The binder covers a patch of β-strands and adjoining loops on GldH, a gliding motility lipoprotein from Bacteroidota. On this surface, hydrophobic side chains lie among acidic and basic ones. The binder is a 125-residue nanobody, and both chains are numbered sequentially rather than by an antibody scheme. All structures and binding outcomes here are computed, not measured.

Target sequence: MTNFLRLFFVVIGISLFSCDKNRVYDTYQTVPLVGWHKDSVMSFNLKNVDTITNYNLFINLRADQNYPYNNLFLETTISFPYGKEIVDTLEYKMAHPDGRLLGQGTGSLKESKLWLREEVRFPEQGQYTLKIKQLMRAQGEIEPLEYLPGITEIGVRIEQVTP

Starting nanobody: QVQLQESGGGLVQAGGSLRLSCAASGRTFSIYAMGWFRQAPGKEREFVAAIDYYFETIKYVDSVKGRFTISRDNSKNTVYLEMNSLKPEDTAVYYCGAATRFIRTLRDIRGYPYWGQGTQVTVSS

Predicted starting complex, target first:
């Protein structure tokens, strides 16, 4: 085994190890097989954050080939310890123009890491909660779908921003 | 729905100081963030500084760090840009922008649907 080949394995090993060192929170919840009900709230108690560090916030999801739409609308609610809340509607692209799902994976499941917030800090001491609801609608409908098929898991990921 | 009015621009010598103000009116309770952007002749409007009303995050473009300070009043309806050690390359029309939706990053001009008319800042050599 040459020294060049040994160096190559070391470089690959270092790269794989460094992928998750900034992760401070990464939690999924399972969506029922019948679909994600319009009134079903996925709630996440955020942990391992301080009031000084900047963080990147992501919504993670897993979708299968039963997901029938090119986009995904979510309602997010972030509840701060001292009582203020942010409620917003987010739109994410879920498919290529030809209809193939975006995300990572070679099987029936695709995993996506969706930007929520870049370089924010958590200025209040205490418990933060992030709640996520689906707001998908059929073409021309005002009300959300009662059950959204094809999302199997929804999660929240928080990464520390390196200075 | 949200109206913005900038003030405080003018002509100043290099090394001087100015304080810009941006007063918001209308549906101000919906404001998530306020930002300052600037546009020099022949250039695109670029990010200068922004303040987030919820996460209390403040961001600056690198070229103004240590010289410019963004702040807001206790009422949350007015933001300021204190500009010190001004340079000729700071010459531009300065615009105040407001975001009423959750935005991914304060630096992204596309997150600001509401704008003021702008105030001219001219820094002479």
């Amino acid at each position: 085994m040459t020294n060049f080949l040994r160096l190559f394995f070391v470089v690959i090993g270092i790269s794989l190890f460094s992928c998750d060192k900034n992760r401070v929170y990464d939690t999924y919840q399972t969506v029922p097989l019948v679909g994600w009900h319009k009134d079903s709230v996925m709630s996440f108690n955020l942990k391992n954050v301080d009031t000084i560090t900047n963080y990147n916030l992501f919504i993670n999801l897993r979708a299968d080939q039963n997901y029938p739409y090119n986009n995904l609308f979510l309602e997010t609610t972030i509840s701060f310890p001292y009582g203020k809340e942010i409620v917003d509607t987010l739109e994410y692209k879920m498919a290529h123009p030809d209809g193939r799902l975006l995300g990572q994976g070679t099987g029936s499941l695709k995993e996506s890491k969706l930007w929520l917030r870049e370089e924010v800090r958590f200025p209040e001491q205490g418990q933060y909660t992030l709640k996520i609801k689906q707001l998908m609608r059929a073409q021309g409908e005002i009300e959300p779908l009662e059950y959204l098929p094809g999302i199997t898991e929804i999660g929240v990921r928080i990464e520390q921003v390196t200075p | 729905q949200v109206q913005l009015q900038e003030s405080g621009g003018g002509l100043v010598q290099a090394g001087g100081s100015l304080r810009l103000s941006c007063a918001a009116s209308g549906r101000t309770f919906s404001i998530y963030a306020m930002g300052w952007f600037r546009q020099a002749p022949g250039k695109e409007r670029e990010f200068v500084a922004a303040i987030d009303y919820y996460f209390e995050t403040i961001k600056y473009v690198d070229s103004v760090k240590g010289r410019f300070t963004i702040s807001r009043d206790n009422s949350k309806n007015t933001v300021y840009l204190e500009m010190n050690s001004l340079k000729p390359e700071d010459t531009a029309v300065y615009y105040c922008g407001a975001a009423t939706r959750f935005i991914r990053t304060l630096r992204d001009i596309r997150g600001y649907p509401y704008w003021g008319q702008g105030t001219q800042v001219t820094v002479s050599s």

In the starting model, CDR2 lays Y54 and F55 against the target's F80 and I86. CDR3 runs along target residues W115 to E119, while Y32 of CDR1 touches the target's I86 and R117. Each variant is made from the best design so far and compared with it.

## Y53→F + R104→N

The Y53→F + R104→N variant is predicted to be a far worse binder than the starting design. Y53 in CDR2 only grazes the target's K84. R104 in CDR3 rests against the target's W115 and holds its E118 through a salt bridge and a hydrogen bond between backbones. The variant cannot be placed reliably on the target. Losing the arginine is the likelier cause, but this pair does not separate the two mutations.

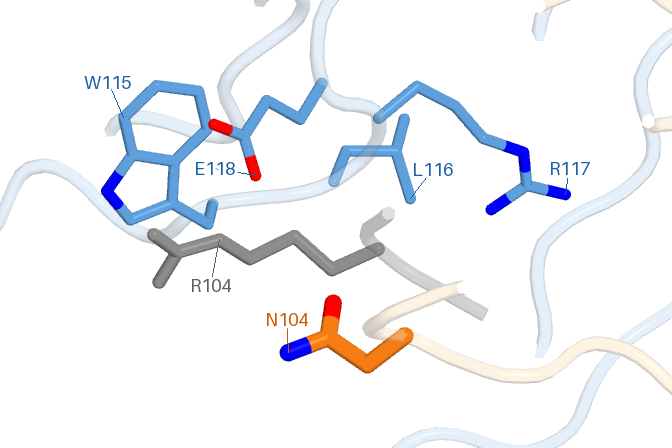
R104→N beside target residues W115 to E118, with the old side chain in gray, the new one in orange and the target's residues in blue. The close-ups each come from a single predicted structure, whose polar contacts are dashed; some don't hold up in repeat predictions, and the text doesn't count them.

## D52→A

D52→A probably brings a large impairment in predicted binding. D52 in CDR2 forms a salt bridge with the target's R117, and with alanine there, no dependable binding pose emerges. All three CDRs touch that arginine, so the aspartate plausibly offsets its charge as the loops close around it.

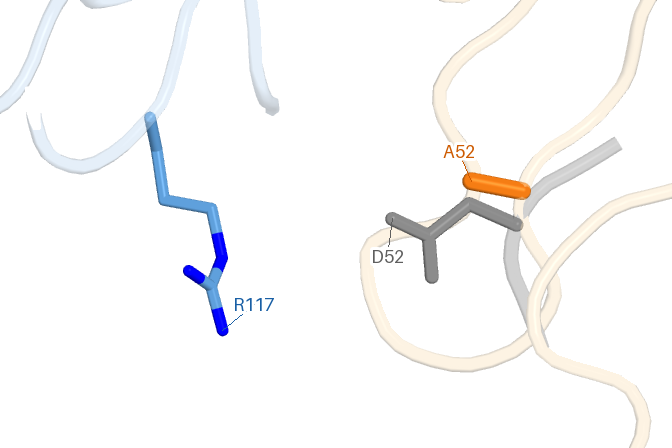
D52→A beside the target's R117.

## Y54→H + E56→L

As far as modelled binding goes, Y54→H + E56→L in CDR2 is strongly detrimental. Y54 lies against the target's F80, K84 and I86, and its backbone hydrogen-bonds to K84. Histidine keeps only the I86 contact, while L56 touches the target's P123 as the glutamate does. Other polar contacts rearrange, and the binder's R104 loses its salt bridge. Reduced packing by the smaller ring may contribute, though neither mutation is tested alone.

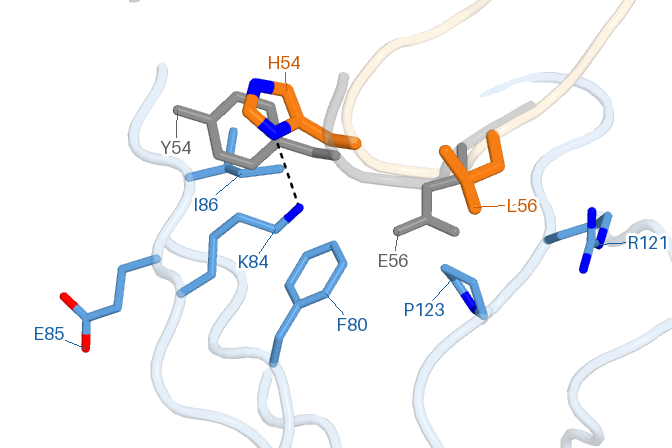
Y54→H + E56→L among target residues including F80, K84, I86 and P123.

## Y53→L

Put simply, Y53→L is expected to make the nanobody stick far less tightly. Tyrosine and leucine alike only brush the target's K84, so the contacts do not explain the result. The ring may help to shape CDR2.

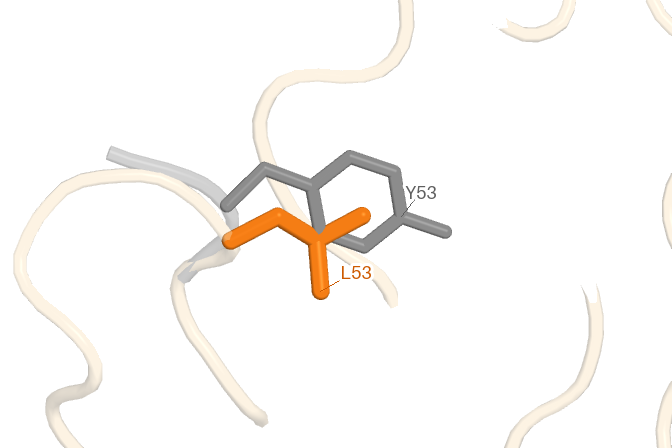
Y53→L, with no target residue near enough to draw.

## T57→S + T105→S

The T57→S + T105→S variant looks, in the prediction, like a better binder than the starting design, and it becomes the best design so far. Each mutation removes a methyl group and preserves the existing contact: S57 in CDR2 hydrogen-bonds to the backbone of the target's R121, and S105 in CDR3 sits against the target's E118.

Elsewhere, the binder's K59 gains a hydrogen bond to target N54, while its F55 loses touch with target F122 and its I103 loses a backbone hydrogen bond to target R117. The smaller side chains may let the loops settle differently, but neither can be credited alone.

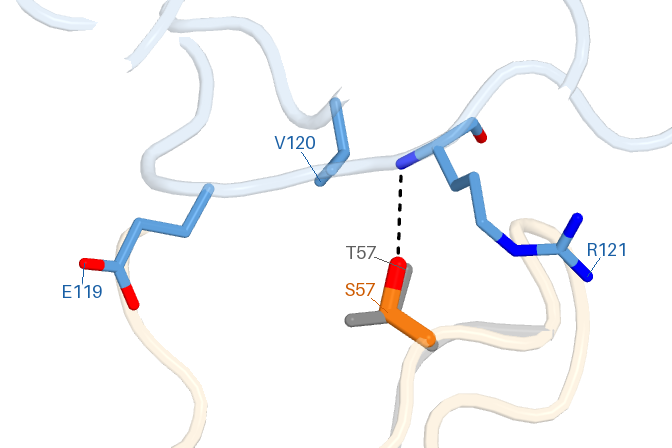
T57→S beside the target's E119, V120 and R121.

## F55→I + R104→Y

For F55→I + R104→Y, the computed outcome is a probable, severe impairment. The binder's F55 nestles among the target's F80, I86, V120, R117 and R121, and its R104 pairs with the target's E118. The variant finds no convincing position on the target. It gives up both a broad ring in a hydrophobic patch and a complementary charge, and either loss could matter.

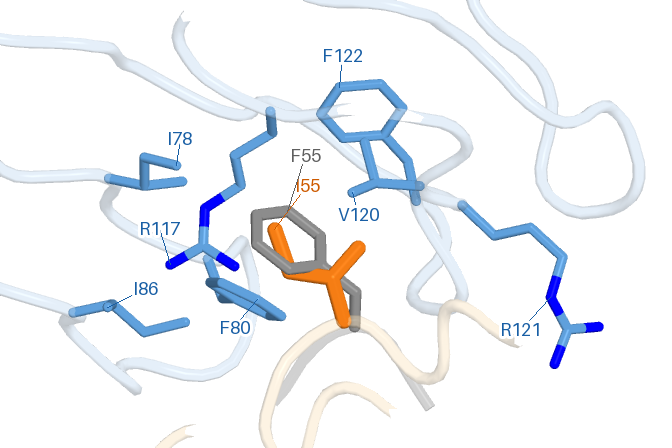
F55→I amid target residues including F80, I86, R117 and V120.

## F102→Y

For predicted binding, F102→Y is beneficial, and it is carried forward. This CDR3 ring keeps its contacts with the target's D88, L90, L116 and R117. The residue trades a hydrogen bond from its own backbone to D88 for one to the backbone of L116. The binder's Y32 now bonds to the target's D88, and its I103 regains the bond to the target's R117. The added hydroxyl seems to find a polar partner without sacrificing the ring's packing.

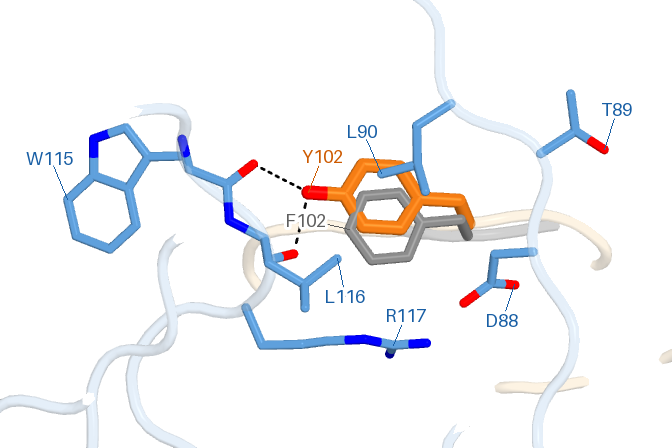
F102→Y near target residues including D88, L90, L116 and R117.

## S57→G

S57→G is predicted to make the nanobody hold on much less tightly. Glycine lacks the hydroxyl that bonds to the backbone of the target's R121, and it makes no lasting contact. The binder's K59 and I103 also lose hydrogen bonds, although its S105 gains one. The hydroxyl shared by serine and threonine appears important, and glycine may also loosen the loop.

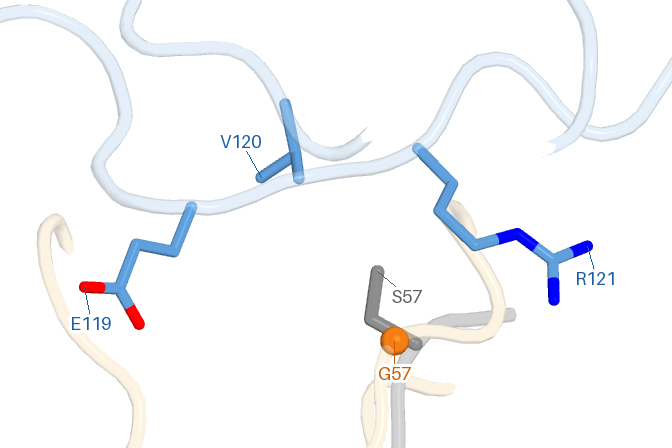
S57→G beside the target's E119, V120 and R121.

## R104→L

The R104→L variant is modelled as a worse binder than the best design so far. Leucine lies against the target's W115, R117 and E118 and keeps the hydrogen bond between backbones, but it cannot form the salt bridge to E118. Hydrophobic packing apparently replaces only part of what arginine provides.

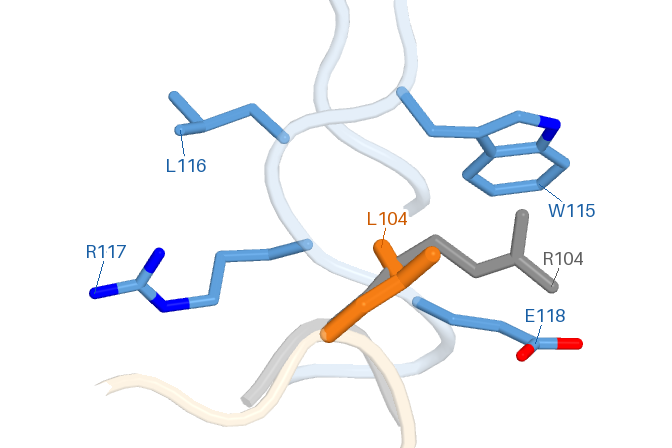
R104→L beside target residues W115 to E118.

## F55→E

The prediction for F55→E is a probable impairment, and a large one. A carboxylate replaces the ring that meets the target's F80, I86 and V120, and no reliable complex results. Despite the target's nearby arginines, burying a charge in this hydrophobic patch is likely to be costly.

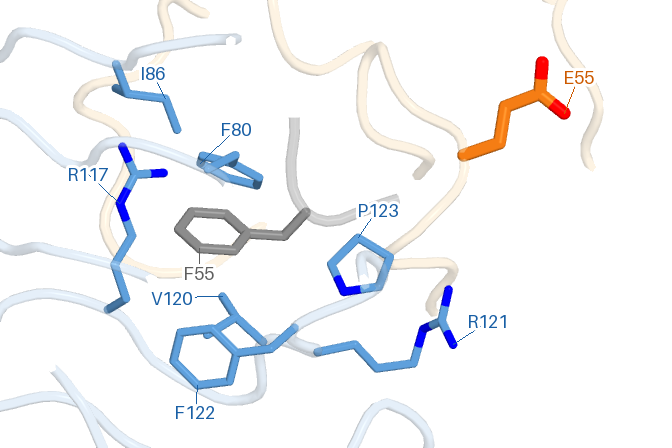
F55→E laid onto the earlier design's pose, with target residues including F80, I86, R117 and V120.

## I58→T

As far as computed binding goes, I58→T is about neutral, and it is not kept. Although its CDR2 neighbours touch the target, position 58 makes no persistent contact with either side chain.

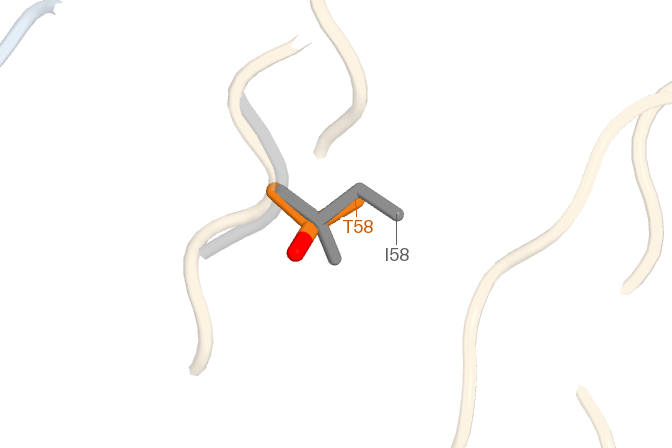
I58→T, with no target residue close enough to appear.

## P113→N

Put simply, P113→N is predicted to make the nanobody stick more tightly, and it joins the best design so far. Neither residue at this CDR3 position touches the target consistently, so direct contacts offer no explanation. Releasing proline's backbone constraint may help the loop adopt its bound shape.

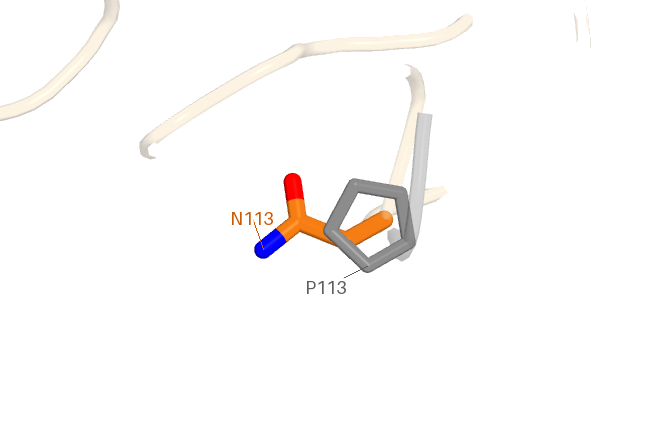
P113→N, with no target residue within drawing range.

## I58→T with N113 present

The I58→T variant now looks, by computation, neither better nor worse than the best design so far, and isoleucine stays. Again, neither side chain has a stable contact with the target.

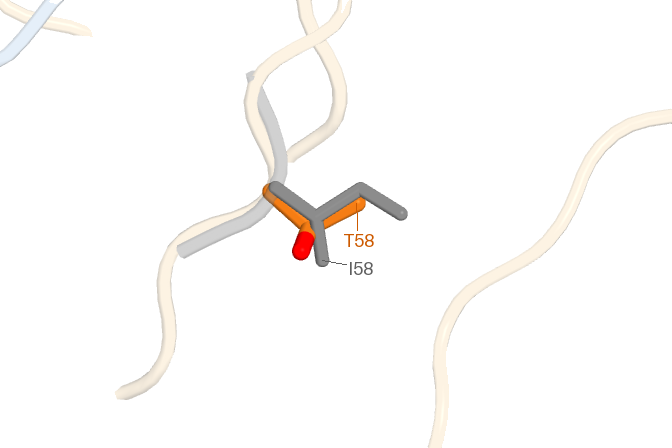
I58→T, again with no target residue near enough to draw.

## R104→N + S105→G

R104→N + S105→G probably impairs modelled binding severely. The old residues engage the target's W115 and E118, whereas neither new one keeps a steady contact. The disturbance reaches CDR2, where E56 loses a salt bridge to the target's K84. A shorter, uncharged side chain next to a flexible glycine may release this stretch of CDR3, though their separate shares are unknown.

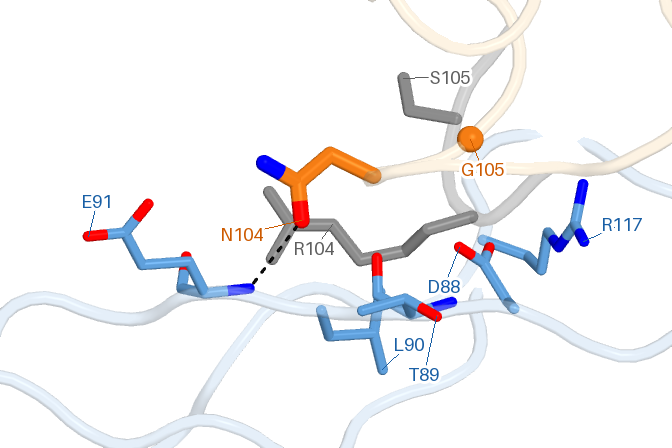
R104→N + S105→G, with the old binder laid onto the new pose near target residues D88 to E91 and R117.

## R104→T

For expected binding, R104→T is strongly detrimental. Threonine keeps the contact with the target's W115 and the backbone bond to its E118, but loses the salt bridge. The binder's Y32 also loses a hydrogen bond to the backbone of target V87. Missing charge fits both this result and that for leucine, whose broader packing may explain its milder penalty.

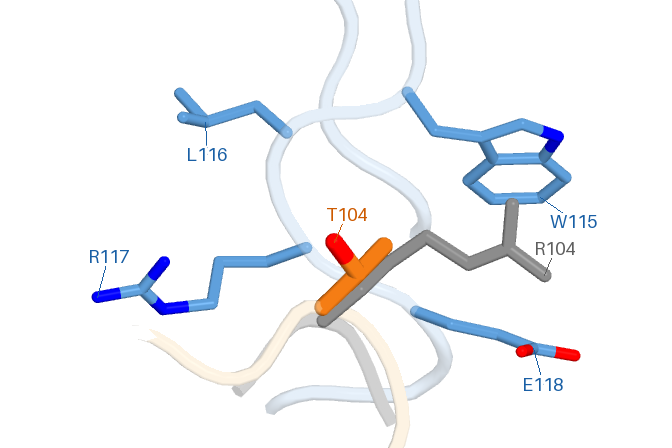
R104→T beside target residues W115 to E118.

## What this surface favors

The best design overall carries T57→S + F102→Y + T105→S + P113→N. Its interface is modelled with confidence, and it is predicted to bind far better than the starting nanobody.

Final sequence: QVQLQESGGGLVQAGGSLRLSCAASGRTFSIYAMGWFRQAPGKEREFVAAIDYYFESIKYVDSVKGRFTISRDNSKNTVYLEMNSLKPEDTAVYYCGAATRYIRSLRDIRGYNYWGQGTQVTVSS

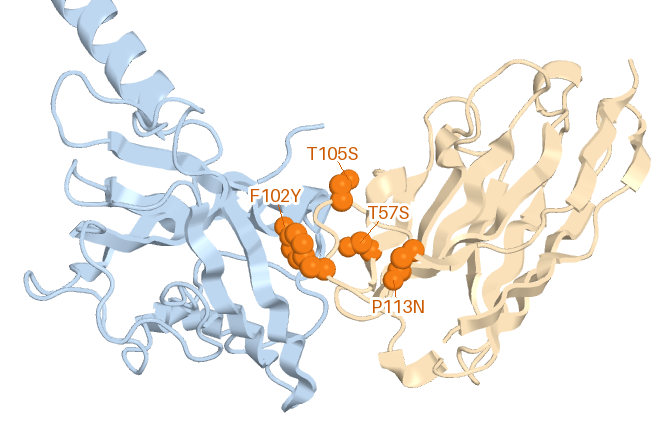
The final complex, with the target in pale blue, the binder in pale orange and the side chains that differ from the start as orange spheres.

The predictions favor a binder that combines aromatic packing with well-placed polar groups. In CDR2, that means phenylalanine at 55 against the target's F80, I86 and V120, probably tyrosine at 54, and a small hydroxyl side chain at 57 to reach the target's backbone. In CDR3, it means tyrosine at 102 for both packing and hydrogen bonding, and arginine at 104 to meet the target's W115 and E118. Serines at binder positions 57 and 105 are favored as a pair, as is asparagine over proline at 113, while 58 accepts isoleucine or threonine.

The predictions also favor keeping the binder's D52 and Y53, although neither is among the final design's main contacts. They argue against alanine at 52, leucine at 53, an acidic side chain at 55, glycine at 57 and loss of the positive charge at 104.